# Editing an antibody Fv against a DUF739 family protein

The target is a DUF739 family protein: MAFNYSKLRGRIIEKYGSQTDFAKAFGCSDRTLSLKMTGKRPWKQIEILKAIKLLDLSEDDIQDYFFALEVQNI

The starting Fv, numbered sequentially along each chain: VH: EVQLVQSGAEVKKPGASVKVSCKASGYTNLALPMHWVRQAPGQGLEWIGGILPVRGDTVYRRKFQGRVTMTADTSTSTVYMELSSLRSEDTAVYYCARVNIYGAFGVWGQGTLVTVSS VL: DVQVTQSPSSLSASVGDRVTITCRSSQSLYDEDEYSYLSWYLHKPGKAPQLLIYEISNRASGVPDRFSGSGSGTDFTLTISSLQPEDFATYYCMQLTEDLVTFGQGTKVEIK

Backbone model:
Amino acid sequence: MAFNYSKLRGRIIEKYGSQTDFAKAFGCSDRTLSLKMTGKRPWKQIEILKAIKLLDLSEDDIQDYFFALEVQNI
Amino acid sequence: EVQLVQSGAEVKKPGASVKVSCKASGYTNLALPMHWVRQAPGQGLEWIGGILPVRGDTVYRRKFQGRVTMTADTSTSTVYMELSSLRSEDTAVYYCARVNIYGAFGVWGQGTLVTVSS
Amino acid sequence: DVQVTQSPSSLSASVGDRVTITCRSSQSLYDEDEYSYLSWYLHKPGKAPQLLIYEISNRASGVPDRFSGSGSGTDFTLTISSLQPEDFATYYCMQLTEDLVTFGQGTKVEIK
Repeated sequence: MAFNYSKLRGRIIEKYGSQTDFAKAFGCSDRTLSLKMTGKRPWKQIEILKAIKLLDLSEDDIQDYFFALEVQNI
Repeated sequence: EVQLVQSGAEVKKPGASVKVSCKASGYTNLALPMHWVRQAPGQGLEWIGGILPVRGDTVYRRKFQGRVTMTADTSTSTVYMELSSLRSEDTAVYYCARVNIYGAFGVWGQGTLVTVSS
Repeated sequence: DVQVTQSPSSLSASVGDRVTITCRSSQSLYDEDEYSYLSWYLHKPGKAPQLLIYEISNRASGVPDRFSGSGSGTDFTLTISSLQPEDFATYYCMQLTEDLVTFGQGTKVEIK
């Protein structure tokens, strides 16, 4: 199942200015964050909670930011 | 407001399996983990494991690894916990609970009594 | 594995008393760079547990202000400033770390 992280990426830029600055606040390397944002490394359950707090998001935002499905071609 | 409604009480013999359901009703968020916690008579709360319904990944307490299986049906907003090879020590009230964004169990099911007796 | 130990195991108190329950974790929650959470619950026979305190010191919605939480590192405290009749119950602390959950063994608060 592929997830679309474009909304998450936009919020990271909005709140932190760059993925590098967000990665520093989140406590991971730039490479680790890049792997998560491209779907090559999963977001652990507790990591989603931490990210939501850092990005000043709500419980209602989790679906749209972390679990939005990619638009599929038939 | 989210409510968690669990399946009814079960009586089982040693060696059998039990499957308890937990249905989320009202506003539901399947992107938050659901966990199972039990209390045996005269004992404290004991965590069993959890599942993230939207993705299906699970984490189990080591004690239950190999005997517990958690699954989710997102179309009905229901999670399940199946415990196999039941023993008398598994007699307990089983609760489901949902983790909130603050890492706490904010919403709990009403509990399901599972009695294991010969 | 994280271990969580509560003290005392039980206590007897009267309405109006100040009650203090402690929770000690084998793994520190001291730094925010850890994926750890600490919360407190009230549990009465025949009822589901109820969240009282989340993230160490924040009261859950609808929880009276006589309940407070504090602590840091490995030592945490739940305080009931003036015990009420509905507060006689068993109290649990809980630590969530790296997607694993550990409950303390519980503290039973009984009427004297």

Every structure and effect described here comes from a computed prediction of the interface, not from measurement.

## Step 1: Heavy-chain R55T, light-chain E98I

Heavy-chain R55 hydrogen-bonds to the backbone of target W43 and rests on F67, while light-chain E98 grazes target K44 and I46. Predicted binding is about the same after both edits, so the starting design remains the incumbent. The threonine meets target F3 and F67, and the isoleucine meets target K44, I46 and E47. Added packing may offset the hydrogen bonds lost.

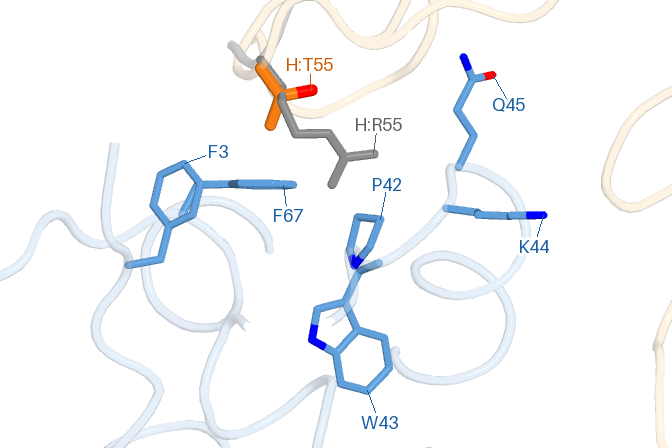
Heavy-chain R55T, with the old side chain gray, the new one orange, and target residues including F3, W43 and F67 blue. These views use one predicted model apiece and draw its polar contacts as dashes; the description keeps to bonds found in a majority of the models.

## Step 2: Heavy-chain D57Y

Heavy-chain D57 forms a hydrogen bond with target Q45. Tyrosine here makes a far poorer predicted binder, which cannot be placed reliably on the target. The site may disfavor a bulky, uncharged ring.

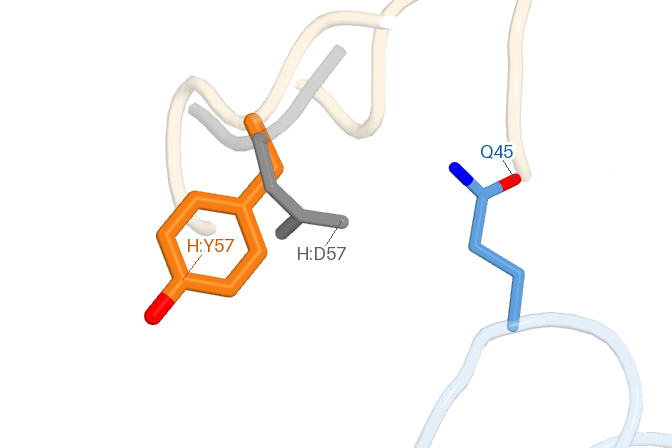
Heavy-chain D57Y beside target Q45.

## Step 3: Heavy-chain A31G

Heavy-chain A31 lies against target I62 and F67. Removing its methyl group yields a better predicted binder, which becomes the incumbent. Glycine only brushes those residues, so the benefit may come from extra room or backbone freedom.

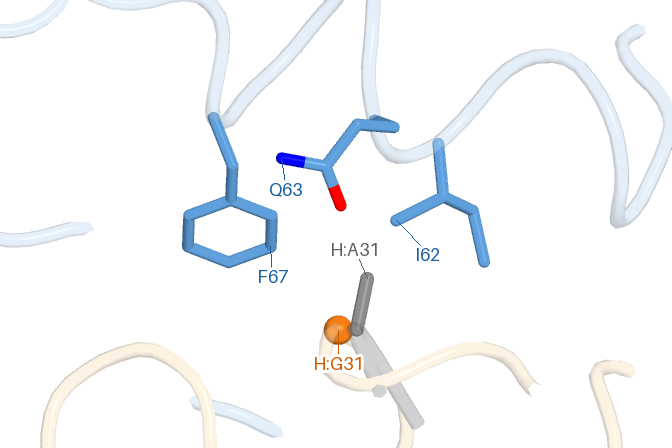
Heavy-chain A31G near target I62, Q63 and F67.

## Step 4: Heavy-chain V54Y, light-chain Y35K

Heavy-chain V54 contacts target F67, and light-chain Y35 covers target I46, E47 and K50. The variant is a poorer predicted binder. The new tyrosine keeps the F67 contact and hydrogen-bonds to target Q63, but the lysine finds no lasting partner. Losing the light-chain ring may outweigh that gain.

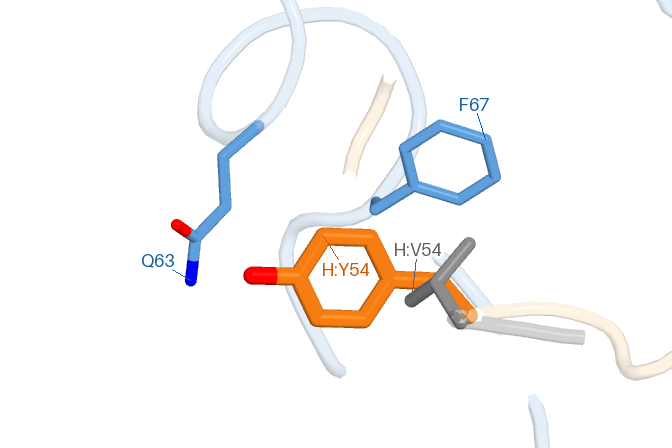
Heavy-chain V54Y with target Q63 and F67.

## Step 5: Heavy-chain L32R and L52V

Heavy-chain L32 sits against target E59 and I62, and heavy-chain L52 against target Q45 and F67. Together the edits give a much poorer predicted binder, with no dependable placement. Putting a charge beside target I62 or shortening the second leucine could disrupt nonpolar packing.

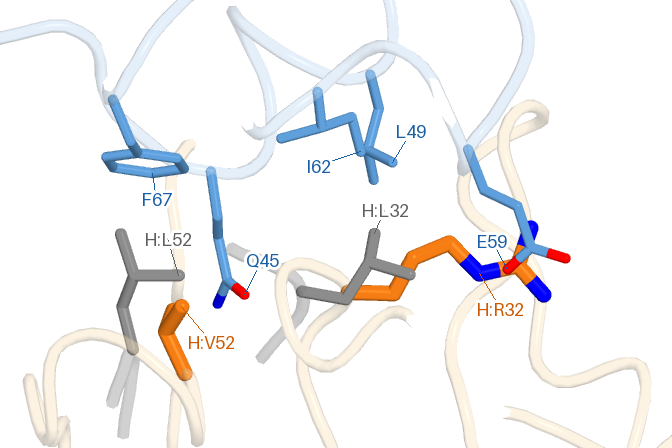
Heavy-chain L32R and L52V among target Q45, E59, I62 and F67.

## Step 6: Heavy-chain Y27A

Heavy-chain Y27 hydrogen-bonds to target D60. With alanine, the Fv is a poorer predicted binder. The short side chain holds no stable contact, and heavy-chain N29 loses its packing against target E59, suggesting that the tyrosine helps seat CDR-H1.

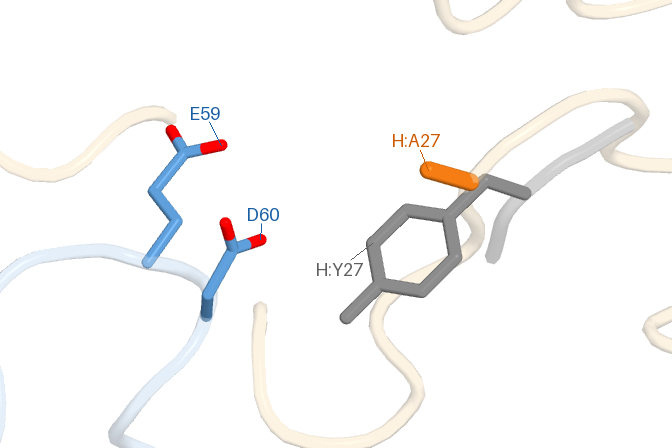
Heavy-chain Y27A beside target E59 and D60.

## Step 7: Heavy-chain I51Q and D57H

In the incumbent, heavy-chain I51 and D57 both skim target Q45. Replacing them produces a far poorer predicted binder whose position is uncertain. Such light contacts do not explain the loss; either edit might disturb the shape of CDR-H2.

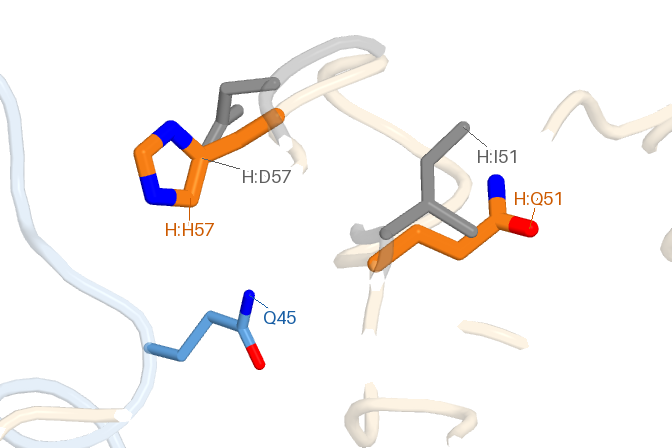
Heavy-chain I51Q and D57H near target Q45.

## Step 8: Heavy-chain G31R and R98K, light-chain D99G

Heavy-chain G31 grazes target I62 and F67, and heavy-chain R98 forms a salt bridge with target E59. Light-chain D99 contacts target Q45 and I46, hydrogen-bonding to the latter's backbone. A much poorer predicted binder results, without a reliable binding geometry. Arginine may crowd the glycine's site, though either other edit could also break a polar contact.

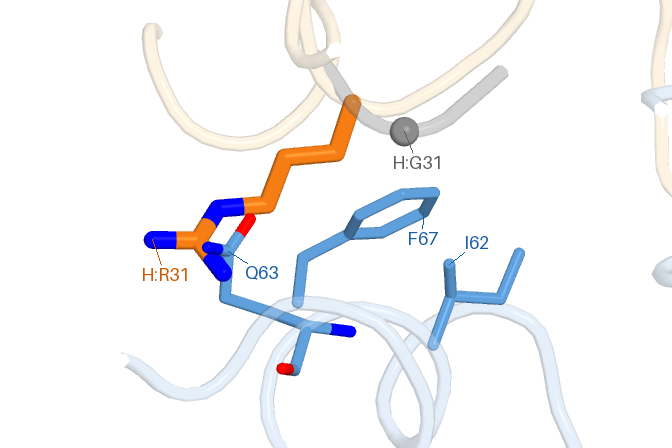
Heavy-chain G31R, laid onto the earlier design's pose, near target I62, Q63 and F67.

## Step 9: Heavy-chain D57I

Heavy-chain D57, in marginal contact with target Q45, now changes alone. Isoleucine makes the Fv a far poorer predicted binder and leaves its placement unresolved. As with tyrosine and histidine, the negative charge is gone, hinting that it matters more than direct contact.

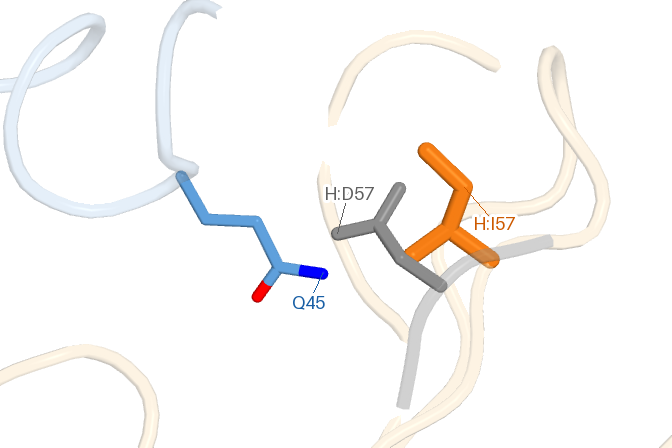
Heavy-chain D57I beside target Q45.

## Step 10: Heavy-chain N29S, light-chain Y35D and L96E

Heavy-chain N29 hydrogen-bonds to the backbone of target E59. Light-chain Y35 covers target I46, E47 and K50, and light-chain L96 brushes target I46 and L49. This combination is a much poorer predicted binder, and its contacts cannot be assigned. Carboxylates may be costly beside the nonpolar I46 and L49, but no edit is isolated.

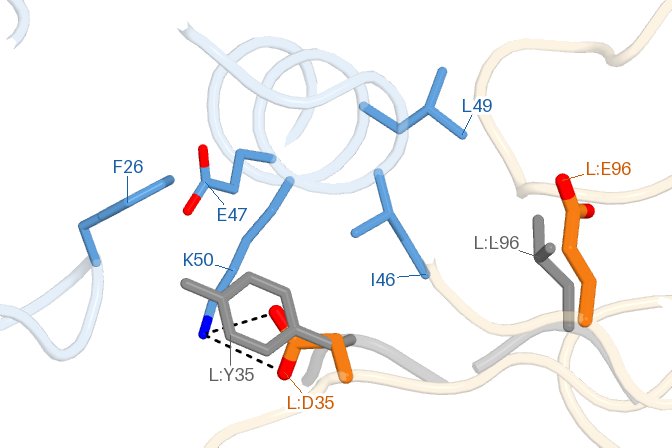
Light-chain Y35D and L96E around target I46, E47, L49 and K50.

## Step 11: Heavy-chain H35T and I101S

Heavy-chain H35 just reaches target Q45, while heavy-chain I101 presses against target I52 and E59. The edits leave a far poorer predicted binder with no trustworthy orientation. Small, polar serine probably cannot replace isoleucine's packing, although the threonine may contribute.

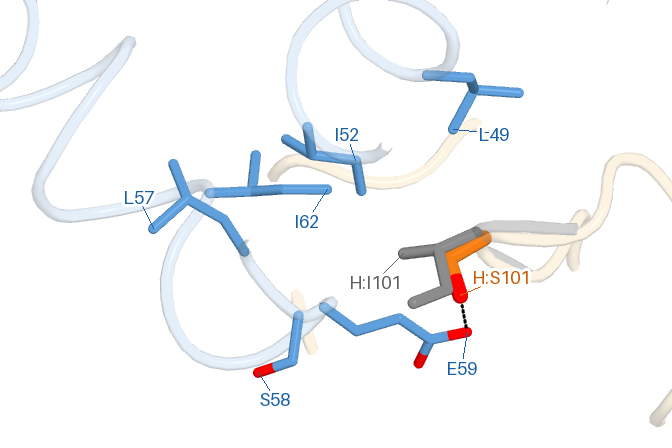
Heavy-chain I101S amid target L49, I52, E59 and I62.

## Step 12: Heavy-chain P33N and D57E, light-chain S36R

Heavy-chain P33 rests on target Q45, heavy-chain D57 grazes it, and light-chain S36 has no regular target partner. The result is a better predicted binder, and all three edits are carried forward. Heavy-chain N33 and G31 now make backbone hydrogen bonds to target Q45, while the glutamate and arginine make no persistent contact. Replacing proline frees a backbone NH, a plausible source of the gain, and glutamate preserves the negative charge.

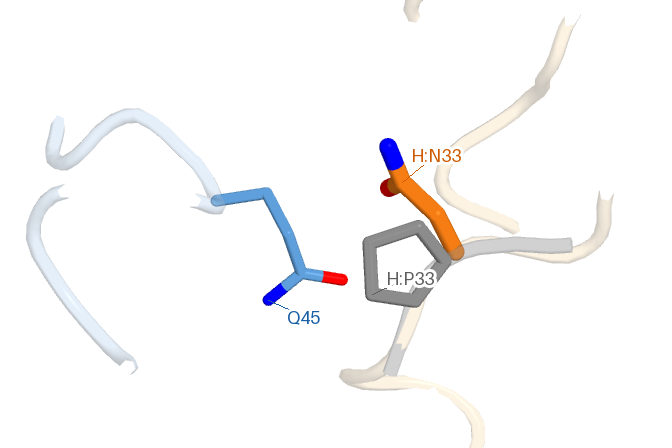
Heavy-chain P33N beside target Q45.

## Step 13: Heavy-chain N29Y, light-chain L96Y

Heavy-chain N29 hydrogen-bonds to the backbone of target E59, and light-chain L96 now leans on target I46. The two tyrosines make a much poorer predicted binder. Both only skim the target, the E59 bond disappears, and heavy-chain R55 loses its bond to target W43. The rings may be too large to fit without shifting the interface.

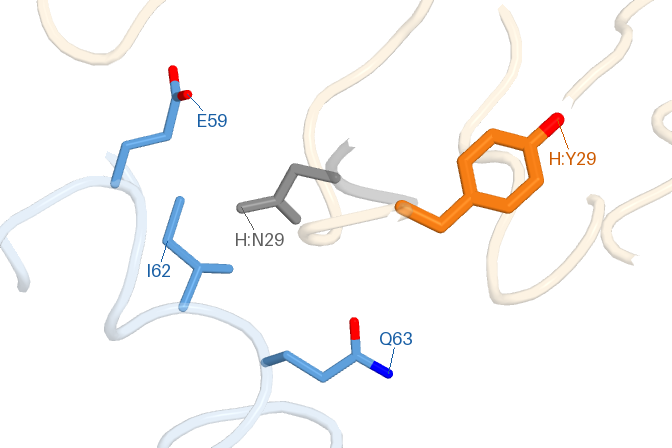
Heavy-chain N29Y near target E59, I62 and Q63.

## Step 14: Heavy-chain R55K, light-chain Y35E and D99E

Heavy-chain R55 contacts target F3 and F67 and bonds to the W43 backbone. Light-chain Y35 hydrogen-bonds to target K50, and light-chain D99 to the backbone of target I46. The edited Fv is a poorer predicted binder. Lysine keeps the phenylalanine contacts but loses the backbone bond, light-chain E35 forms a salt bridge with target K50, and light-chain E99 bonds to the target Q45 backbone instead. Losing arginine's hydrogen-bonding group is one possible cause.

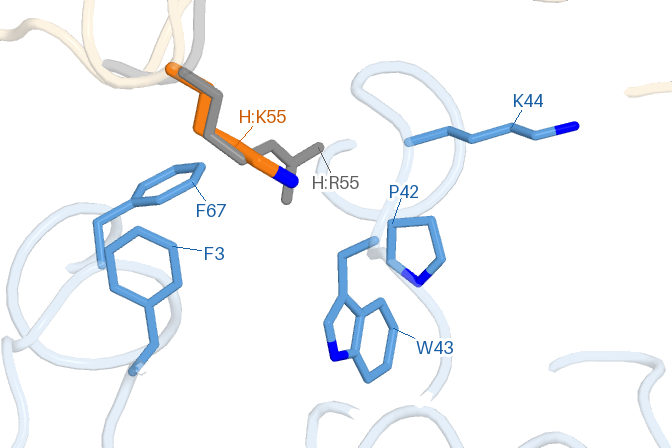
Heavy-chain R55K with target F3, W43 and F67.

## Step 15: Heavy-chain L52Q, light-chain Y35E and T97S

Heavy-chain L52 touches target F67, light-chain Y35 bonds to target K50, and light-chain T97 brushes target I46. A poorer predicted binder emerges. Glutamine retains the F67 contact, glutamate pairs with target K53, and serine has no consistent partner. Despite some new contacts, the backbone bonds from heavy-chain G31 and N33 to target Q45 vanish, as does the bond to target W43, which may explain the decline.

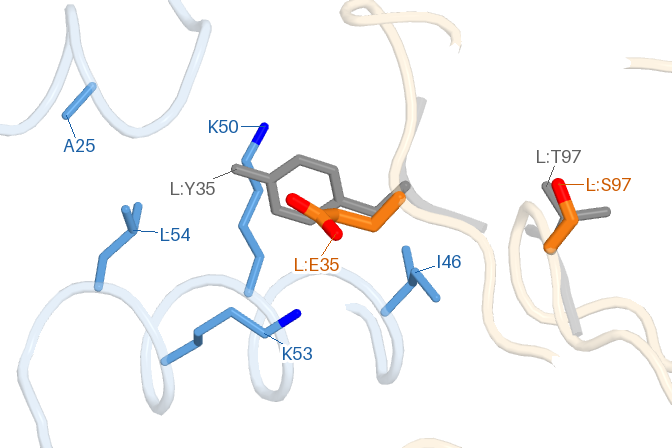
Light-chain Y35E and T97S near target I46, K50 and K53.

## Step 16: Light-chain L38F and V101T

Neither light-chain L38 nor V101 is in sustained contact with the target. Editing them gives a better predicted binder, the new incumbent. The replacements also stay clear, but light-chain E98 gains contact with target K44 and a bond to the Q45 backbone, and heavy-chain N29 reaches target I62. Light-chain D99 loses its bond to target I46. The effect appears indirect, perhaps through loop repositioning.

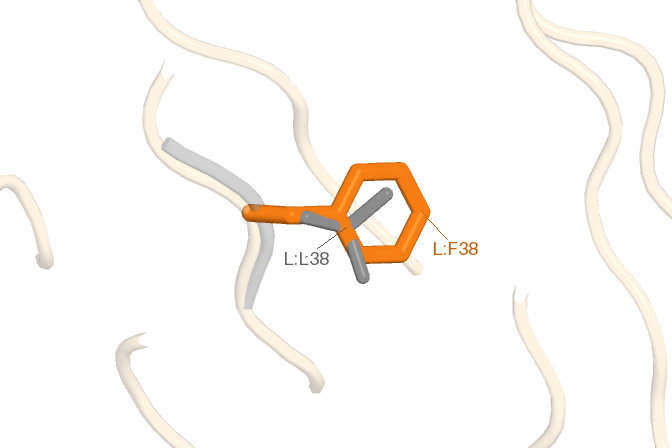
Light-chain L38F, with no target residue close enough to draw.

## Step 17: Heavy-chain V54M, light-chain Y37Q and L96W

Heavy-chain V54 contacts target F67, light-chain Y37 lies across target I46 and L49, and light-chain L96 grazes I46. The variant proves a far poorer predicted binder. Methionine keeps the F67 contact and tryptophan reaches I46 and L49, but glutamine disengages, and light-chain E98 loses its bonds to the target backbone. The tryptophan seemingly cannot stand in for the lost tyrosine, and may itself displace CDR-L3.

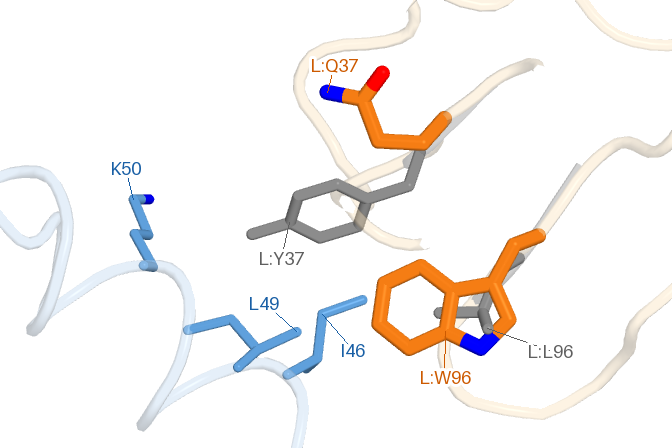
Light-chain Y37Q and L96W beside target I46, L49 and K50.

## The resulting design

The best design is the incumbent from step 16, which carries heavy-chain A31G, P33N and D57E and light-chain S36R, L38F and V101T. It is a far better predicted binder than the starting Fv, with moderate confidence in its modelled interface.

Its sequence: VH: EVQLVQSGAEVKKPGASVKVSCKASGYTNLGLNMHWVRQAPGQGLEWIGGILPVRGETVYRRKFQGRVTMTADTSTSTVYMELSSLRSEDTAVYYCARVNIYGAFGVWGQGTLVTVSS VL: DVQVTQSPSSLSASVGDRVTITCRSSQSLYDEDEYRYFSWYLHKPGKAPQLLIYEISNRASGVPDRFSGSGSGTDFTLTISSLQPEDFATYYCMQLTEDLTTFGQGTKVEIK

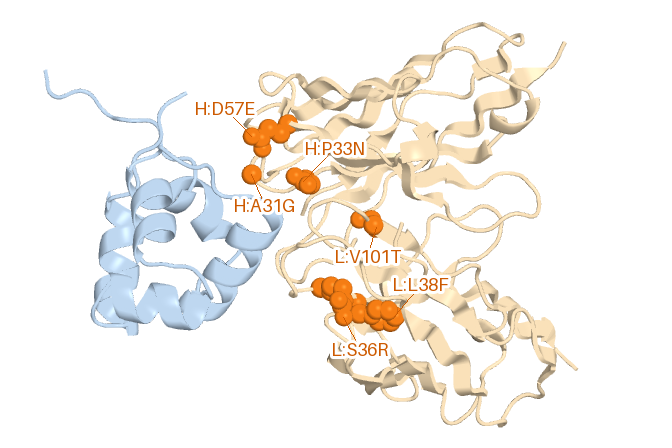
The final complex, with the target pale blue, the binder pale orange and side chains that differ from the start as orange spheres.

## What the predictions favor

The predictions favor hydrogen bonds around target Q45, supported by nonpolar packing. Heavy-chain G31 and N33 offer their backbones to Q45, while heavy-chain R55 and light-chain E98 bond to the target backbone at W43, Q45 and I46. Nonpolar heavy-chain L32, V54 and I101 cover target I62, F67 and I52, respectively, and aromatic light-chain Y37 covers target I46 and L49. Target E59 takes a salt bridge from heavy-chain R98 and a backbone bond from heavy-chain N29, and target K53 pairs with light-chain E55.

Single edits give the clearest guidance: in the heavy chain, they favor glycine at 31, tyrosine over alanine at 27, and an acidic residue over tyrosine or isoleucine at 57. Combined edits argue more tentatively against charge at light-chain 35, aromatic or acidic residues at light-chain 96, and polar replacements for the nonpolar contacts.